The surface our binder covers is a stretch of beta strands and neighbouring loops, edged by a little helix. It mixes polar and charged side chains, many of them acidic, with a few isoleucines, a methionine and a tryptophan. It belongs to a DUF386 domain-containing protein from Macrococcus canis.

Here is the target: MLLMEYKNSKLQSDINNPVINKIIDYINEKSLDNVGQGIHTINDNFYYNVIEMNTTIAENREWESHKEFYDVHLILEGSERIQFNYLSNMNLEEYDAKNDWQKMNGNFKFDFILEEGDLLLLEPNDAHKTGIIINAPAPIRKVVFKVHI

And here is our starting minibinder, 94 residues long: SRRDRLLLELEREFFELLRELLKAGVTDPEEVLDRLKAFVRRFLAENDDDDDDFTVSDVANIFKSQFNSFPPFQQVAREFQEEFDEFFRGLEAQ

Structure prediction before any mutation:
């Protein structure tokens, strides 16, 4: 996983990652200010989902990882808690190939807050649970970019 | 508060229903939506007392949030948005 600061239309890191560069180029060329909820397809290998939701307790959220796409997460409004672990530490369940969803259960290794100005890359071995409260349920609007591996 | 407790209970039961539908092989989004509507109607009927601190809008936000963020149904959530809105308008008219 890579958690980076993105401010003033610039990544605040010297890292040169092709997936991150693709997202930054897209964001700088296209505005996300007025995008509606749902899937926005750019091509077969690149799309994003705009998610409007309320944060909730961790037990009401699912663990996820993905085999075919990288995730790049960013917050448009609000903040969320994300729980993380290595996939090898999780109890794997059935893989849903149609939805590219590796189901699992287990405990988190650590958690963190994702907020505006953060850019988060998640890879196939990055088990994550998102949409979790910080202190109390609150509305969020976020984007999940999907880039085919 | 009682409102917060009831809404968390709603979310938990809704999430458990989604898990049960997936385990049973019910993956058609229209069938899932019909099952979720029936669940919402039952929940509202069971919790229709004078001490109610939550609104149909509170329930609608949970319903849409969970359906839109649930991996098997993210691809179709936009397609069903009009049906979600119509369902909750119907509940408010009651």
């Amino acid at each position: 996983m890579l958690l980076m600061e993105y401010k003033n239309s610039k990544l605040q890191s010297d890292i040169n990652n092709p997936v991150i560069n693709k997202i930054i180029d897209y964001i700088n060329e296209k505005s996300l200010d007025n995008v509606g909820q749902g899937i926005h397809t750019i091509n077969d290998n690149f799309y994003y989902n705009v998610i409007e939701m309320n944060t909730t307790i961790a037990e009401n959220r699912e663990w996820e990882s993905h085999k075919e796409f990288y995730d790049v997460h960013l917050i448009l409004e609000g903040s969320e808690r994300i729980q993380f672990n290595y996939l090898s530490n999780m109890n794997l369940e059935e893989y849903d190939a149609k939805n590219d969803w590796q189901k699992m259960n287990g405990n988190f290794k650590f958690d963190f807050i994702l907020e505006e100005g953060d850019l988060l890359l998640l890879e196939p071995n990055d088990a994550h649970k998102t949409g979790i409260i910080i202190n109390a349920p609150a509305p969020i609007r976020k984007v999940v970019f999907k880039v085919h591996i | 508060s009682r409102r917060d407790r009831l809404l968390l209970e709603l979310e938990r039961e809704f999430f458990e229903l989604l898990r049960e539908l997936l385990k049973a092989g019910v993956t058609d989004p229209e069938e899932v939506l019909d099952r979720l509507k029936a669940f919402v109607r039952r929940f509202l009927a069971e919790n229709d007392d004078d001490d109610d601190d939550f609104t149909v809008s509170d329930v609608a936000n949970i319903f849409k949030s969970q359906f839109n963020s649930f991996p098997p149904f993210q691809q179709v959530a936009r397609e069903f948005q009009e049906e979600f809105d119509e369902f909750f308008r119907g509940l408010e008219a009651q």

Every structure and binding effect we discuss is computed, and would take experiments to confirm.

On the binder's first helix, E11, F15, R19 and L22 run from target T56 past E62 to W101. On its third helix, S65, N68 and S69 meet target M53, Q37 and R61, respectively, and the following loop gathers around target W101. Each variant is built from the best design so far, which we call the reference, and compared with it.

## Variant 1: Q75R

We begin with Q75R in the binder's fourth helix, and the swap is predicted to be beneficial. Glutamine only grazes target I39 and Y47, and arginine is just as loosely placed against I39, K98 and N99. The gains appear elsewhere: binder N68 hydrogen-bonds to the backbone of target E52, and binder S69 settles against target M53. The benefit may therefore be indirect. R75 joins the reference.

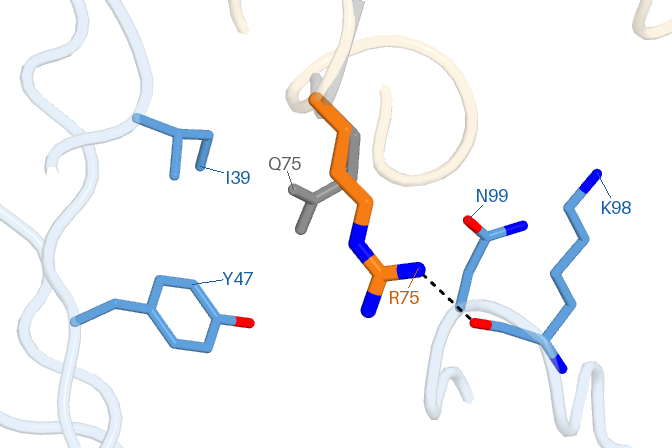
Q75R, with the old side chain in gray, the new one in orange and target I39, Y47, K98 and N99 in blue. Each close-up shows one of several predicted models, with close polar atoms joined by dashes; the description keeps to bonds found in a majority of the models.

## Variant 2: R75E

Reverse that charge with R75E, and computed binding goes down. Glutamate makes fuller contact with target I39, but binder N68 loses its packing against target Q37, as does binder P71 against target E64. Another negative charge may be unwelcome on a surface already rich in acids. We keep arginine.

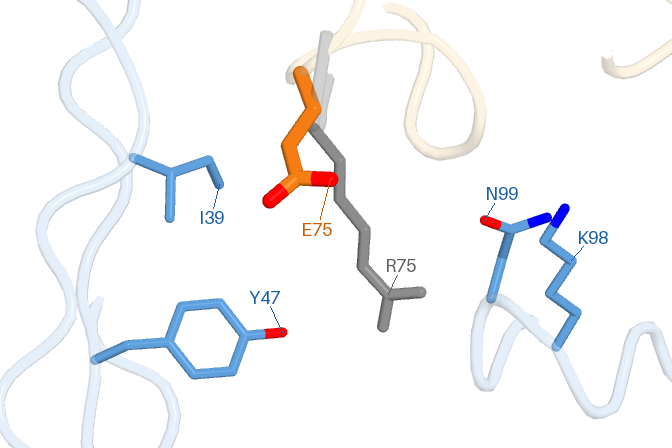
R75E beside target I39, Y47, K98 and N99.

## Variant 3: R19K

R19K, in the first helix, gives a poorer predicted binder. Lysine preserves the salt bridge to target E62, so the local pairing does not explain it. Further off, binder E11 lets go of target N60, and binder N68 loses its bond to the target E52 backbone. Conserving a charge need not conserve the interface around it.

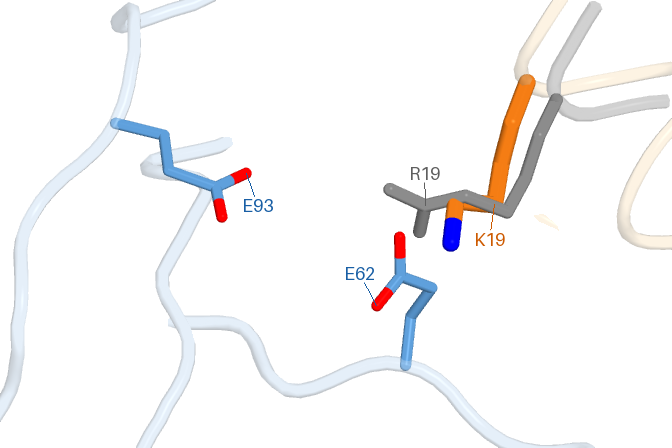
R19K with target E62 and E93.

## Variant 4: L8I

With L8I, earlier in the same helix, the modelled interface deteriorates. Leucine rests on target I57; isoleucine keeps that contact, reaches P137 and bonds through its backbone to N60. Other contacts appear too, but three hydrogen bonds go, from binder E11, S65 and N68 to target N60, N54 and E52, respectively. Branching closer to the backbone may nudge the binder away from these partners.

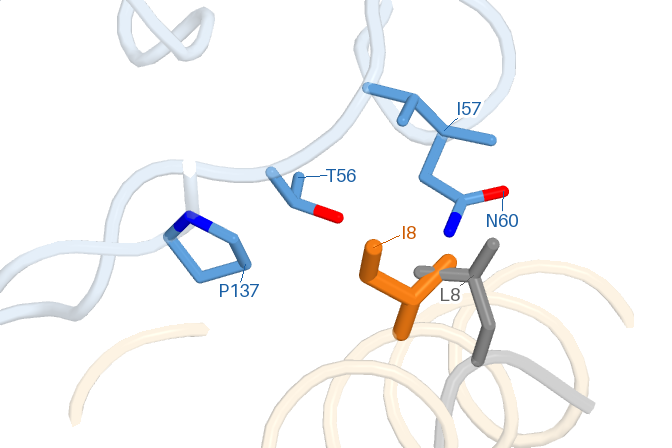
L8I among target T56, I57, N60 and P137.

## Variant 5: E11H

One turn along, E11H is predicted to be deleterious. Glutamate both touches and hydrogen-bonds to target T56 and N60. Histidine lies against N54 and T56 but makes neither bond, and binder Q74 also loses its bond to target N49. A flexible carboxylate seems to suit this polar loop better than a ring.

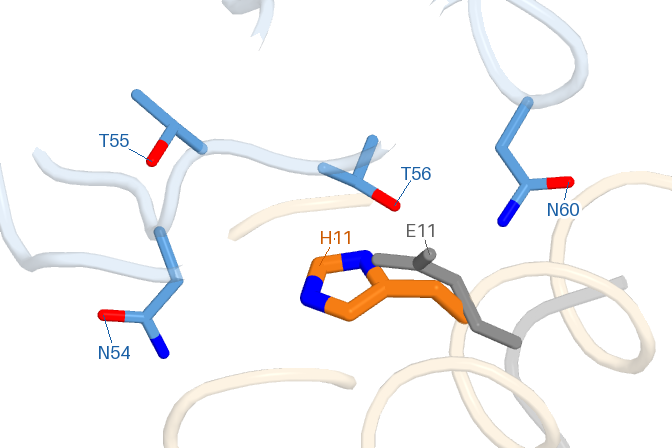
E11H alongside target N54, T55, T56 and N60.

## Variant 6: N68Q

In the third helix, N68Q lengthens the side chain by one carbon, and computed binding falls. Glutamine retains the hydrogen bonds to target Q37 and the E52 backbone, adding contact with I51 and a backbone bond to N49. Meanwhile, packing is lost between binder E11 and target N60, and between binder S69 and target M53. Making room for the longer amide may cost more than it brings.

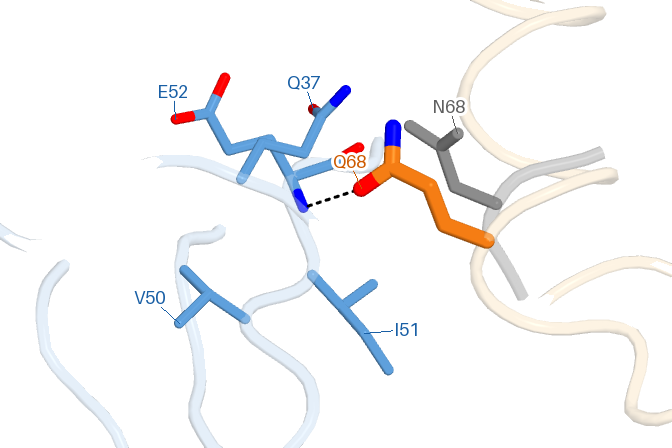
N68Q with target Q37, V50, I51 and E52.

## Variant 7: S69W

Next door, S69W yields a far poorer predicted binder. Serine sits against target M53 and hydrogen-bonds to R61. With tryptophan, the binder cannot be placed reliably, so we have no new contacts to interpret. A reasonable inference is that the large ring does not fit the space serine occupies.

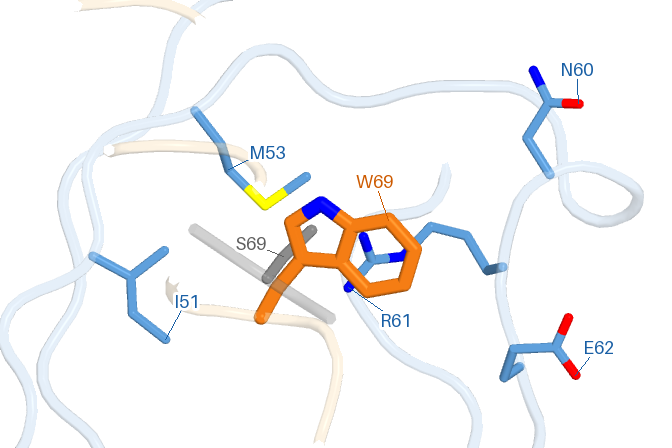
S69W amid target I51, M53, N60, R61 and E62.

## Variant 8: R75V

Back in the fourth helix we try R75V, and the modelled interface worsens. Valine leans on target N99, which arginine only brushes, and the binder shifts. Binder D28 gains a salt bridge to target K98, but binder L8 and E11 come away from target I57 and T56. Arginine now outperforms glutamine, glutamate and valine, perhaps because its length and charge favor the overall placement.

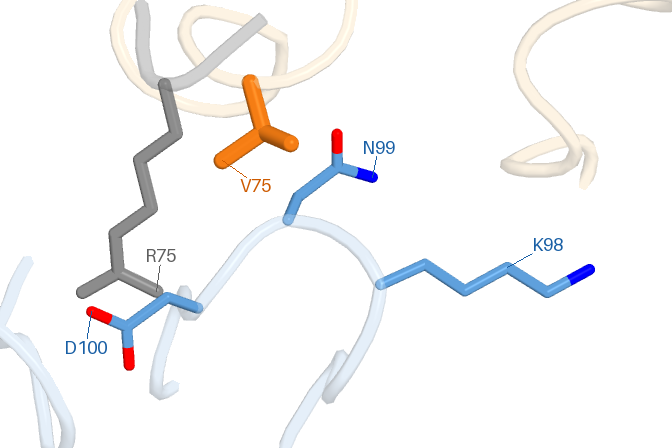
R75V near target K98, N99 and D100, with the old binder superimposed on the new pose.

## Variant 9: R12F

R12F, in the first helix, sends computed binding sharply down. Arginine makes only glancing contact with target N60, yet the variant has no dependable bound arrangement. The contacts do not explain so large an effect, and they remind us that a lightly engaged position is not necessarily free to change.

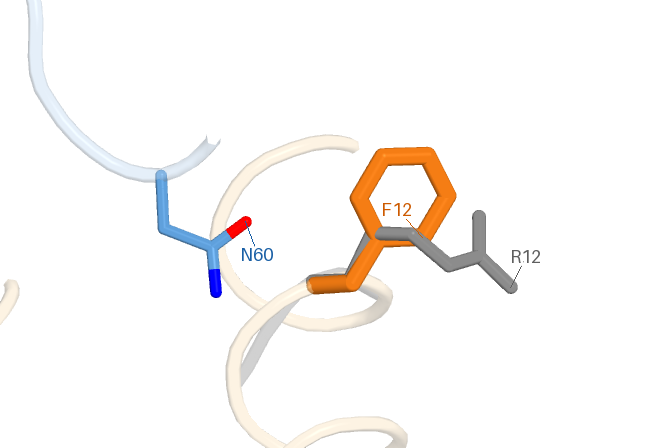
R12F near target N60, with the variant superimposed on the earlier design's pose.

## Variant 10: P72E

In the loop after the third helix, the prediction for P72E is deleterious. Like proline, glutamate lies against target W101, and it adds a backbone hydrogen bond to N99. But the binder moves, gaining contacts with target Q37 while its L8 and E11 part from target I57 and T56. Proline restricts the backbone, and that stiffness may help hold the binder in position.

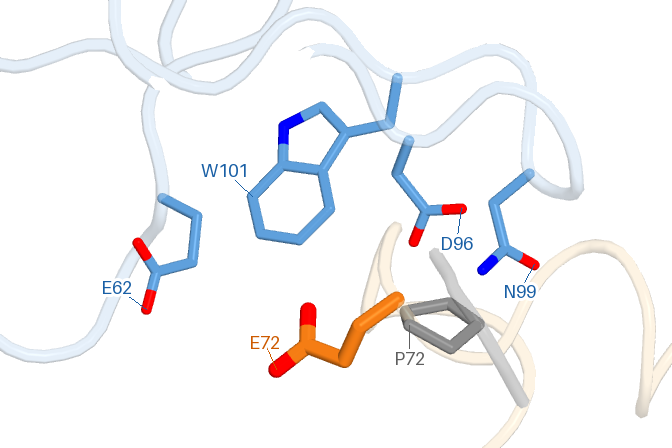
P72E with target E62, D96, N99 and W101.

## Variant 11: Q81Y

Further along the fourth helix, Q81Y makes a poorer predicted binder. Tyrosine, like glutamine, merely skims target Q37, so the ring buys no extra contact. Binder E11 loses its packing against target T56 and N60, and binder N68 its bond to the target E52 backbone. Why these distant contacts change is unclear.

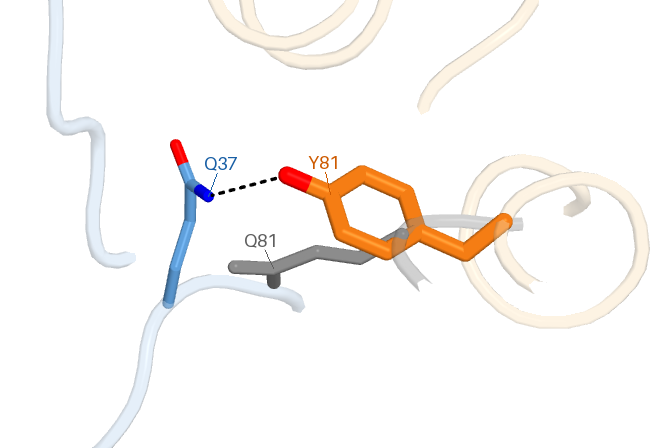
Q81Y next to target Q37.

## Variant 12: R78S

Now take R78S in the same helix: the modelled interface improves greatly. Arginine rests on target G38. Serine fits against both G38 and I39 and hydrogen-bonds to the I39 backbone, while binder Q81 now meets target Q37 and bonds to its backbone.

Glycine has no side chain, so the target's main chain is accessible here. A small polar residue plausibly lets the helix come close enough to use it. The reference now carries both R75 and S78.

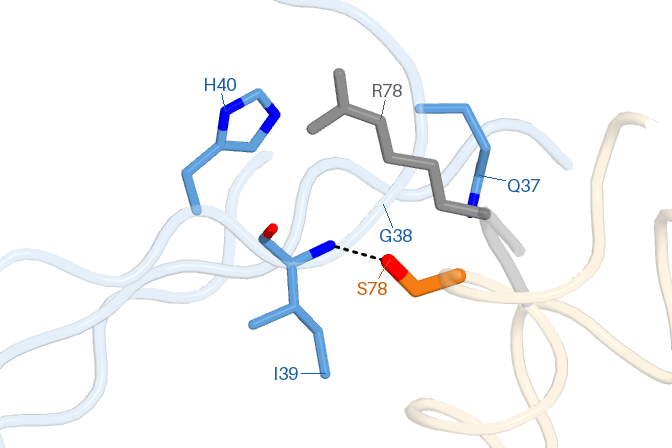
R78S beside target Q37, G38, I39 and H40.

## Variant 13: F15N

On this new reference, the first-helix swap F15N lowers computed binding. Phenylalanine spreads across target N60, R61 and E62, whereas asparagine offers a hydrogen bond to the N60 backbone. Despite some gains elsewhere, binder N68 also loses its bonds to target Q37 and E52. Even a polar loop presents carbon surface, and a broad ring appears to make better use of it.

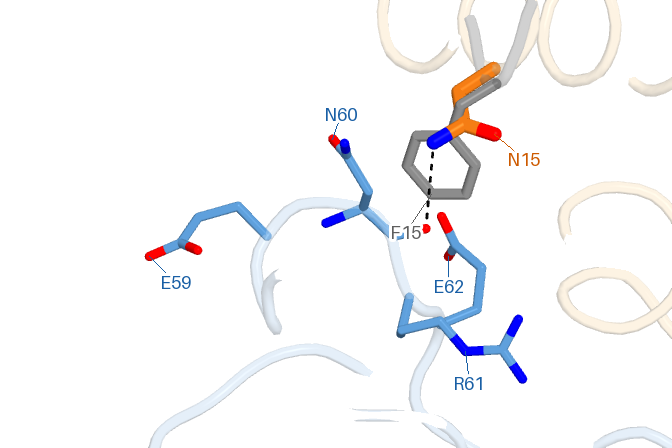
F15N against target E59, N60, R61 and E62.

## Variant 14: N61F

The opposite exchange in the third helix, N61F, is predicted to be deleterious. Asparagine hardly reaches target N54, while phenylalanine contacts M53, N54 and P139. No loss shows up elsewhere, so the contacts leave this outcome unexplained. Binder N61 stays.

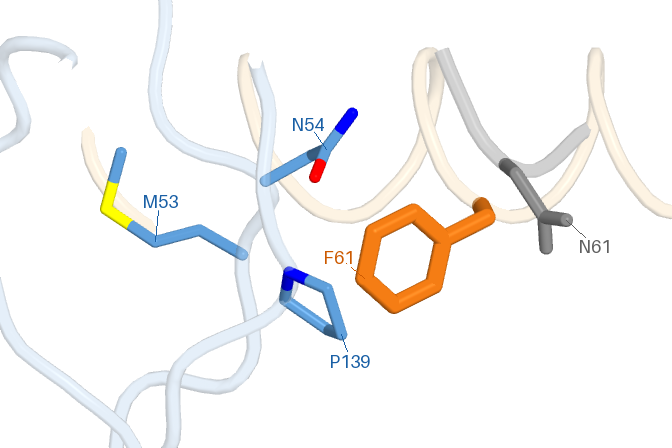
N61F with target M53, N54 and P139.

## Variant 15: S69D

When S69D puts a charge in the third helix, the modelled interface deteriorates. Serine touches target M53 and bonds to R61; aspartate contacts I51, M53 and R61 and forms salt bridges with R61 and K142. However, it also sits close to the negative target E64, and binder N68 and Q74 lose their bonds to target Q37 and N49. Repulsion and the cost of burying a charge may outweigh the bridges. Together with S69W, this suggests a site for something small and neutral.

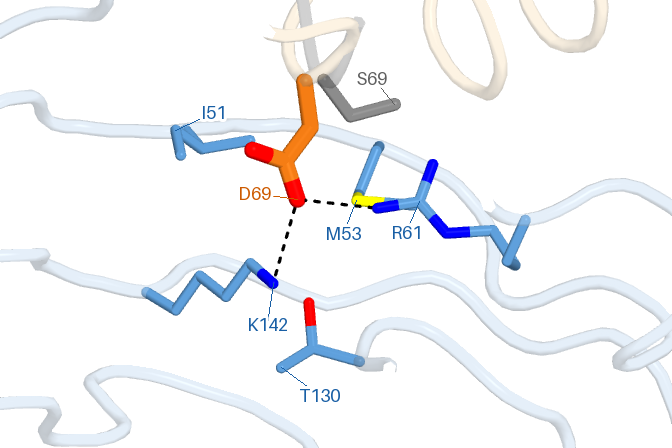
S69D among target I51, M53, R61, T130 and K142.

## Variant 16: L8I

We revisit L8I, now with S78 in place, and computed binding drops steeply. Isoleucine again keeps leucine's contact with target I57 and adds P137 and a backbone bond to N60. Binder E11 again loses its bond to target N60; this time binder Q74 also loses its bond to target N49, and binder S78 lifts off target G38. Disturbing the newly gained fit of the fourth helix may account for the larger penalty. Leucine stays.

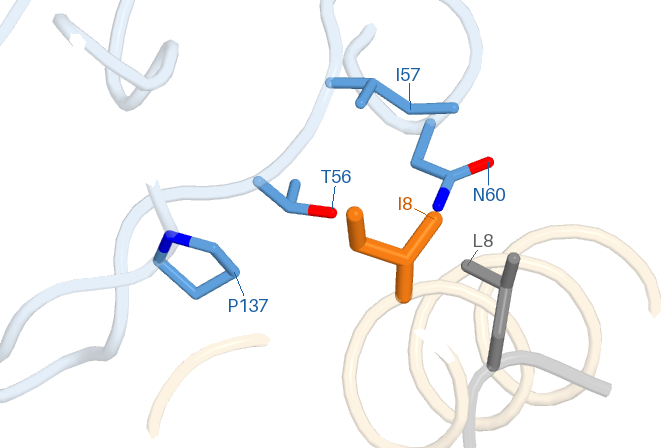
L8I with target T56, I57, N60 and P137.

## What this target wants

The best design carries Q75R and R78S, and is a far better predicted binder than the start: SRRDRLLLELEREFFELLRELLKAGVTDPEEVLDRLKAFVRRFLAENDDDDDDFTVSDVANIFKSQFNSFPPFQRVASEFQEEFDEFFRGLEAQ

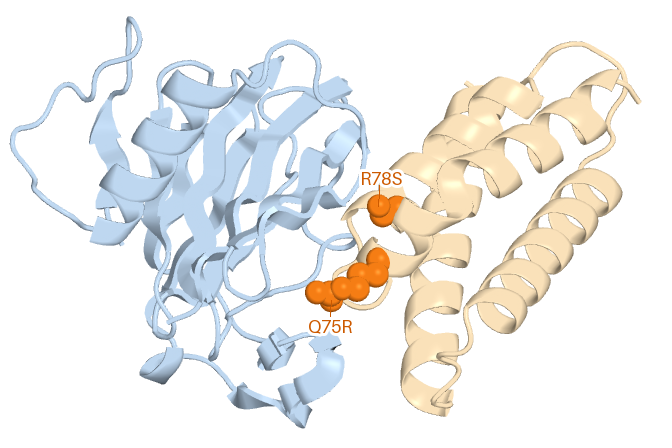
The whole final complex, with the target in pale blue, the binder in pale orange and the side chains changed by Q75R and R78S as orange spheres.

On the binder's fourth helix, the predictions favor a small hydrogen-bonding residue at position 78, close against target G38 and I39, with binder Q81 reaching the target Q37 backbone. At binder position 75 they prefer arginine, which rests on target I39 in the final model.

On the first helix, they favor leucine at 8 against target I57, glutamate at 11 bonding to target T56 and N60, an aromatic ring at 15 across target N60 to E62, and arginine at 19 paired with target E62. On the third, they favor compact polar side chains: asparagine at 68 for target Q37 and E52, and serine at 69 for target M53 and R61. Binder L22, P71 and P72 cover target W101, though of these only P72 is put to the test.

The predictions argue against bulk or negative charge at binder position 69, isoleucine at 8, giving up the proline at 72, and aromatic rings at the fringe positions 12, 61 and 81. Several swaps gain contacts locally while losing others far away, so what the models favor is a side chain that fits its own site and leaves the rest of the interface in place.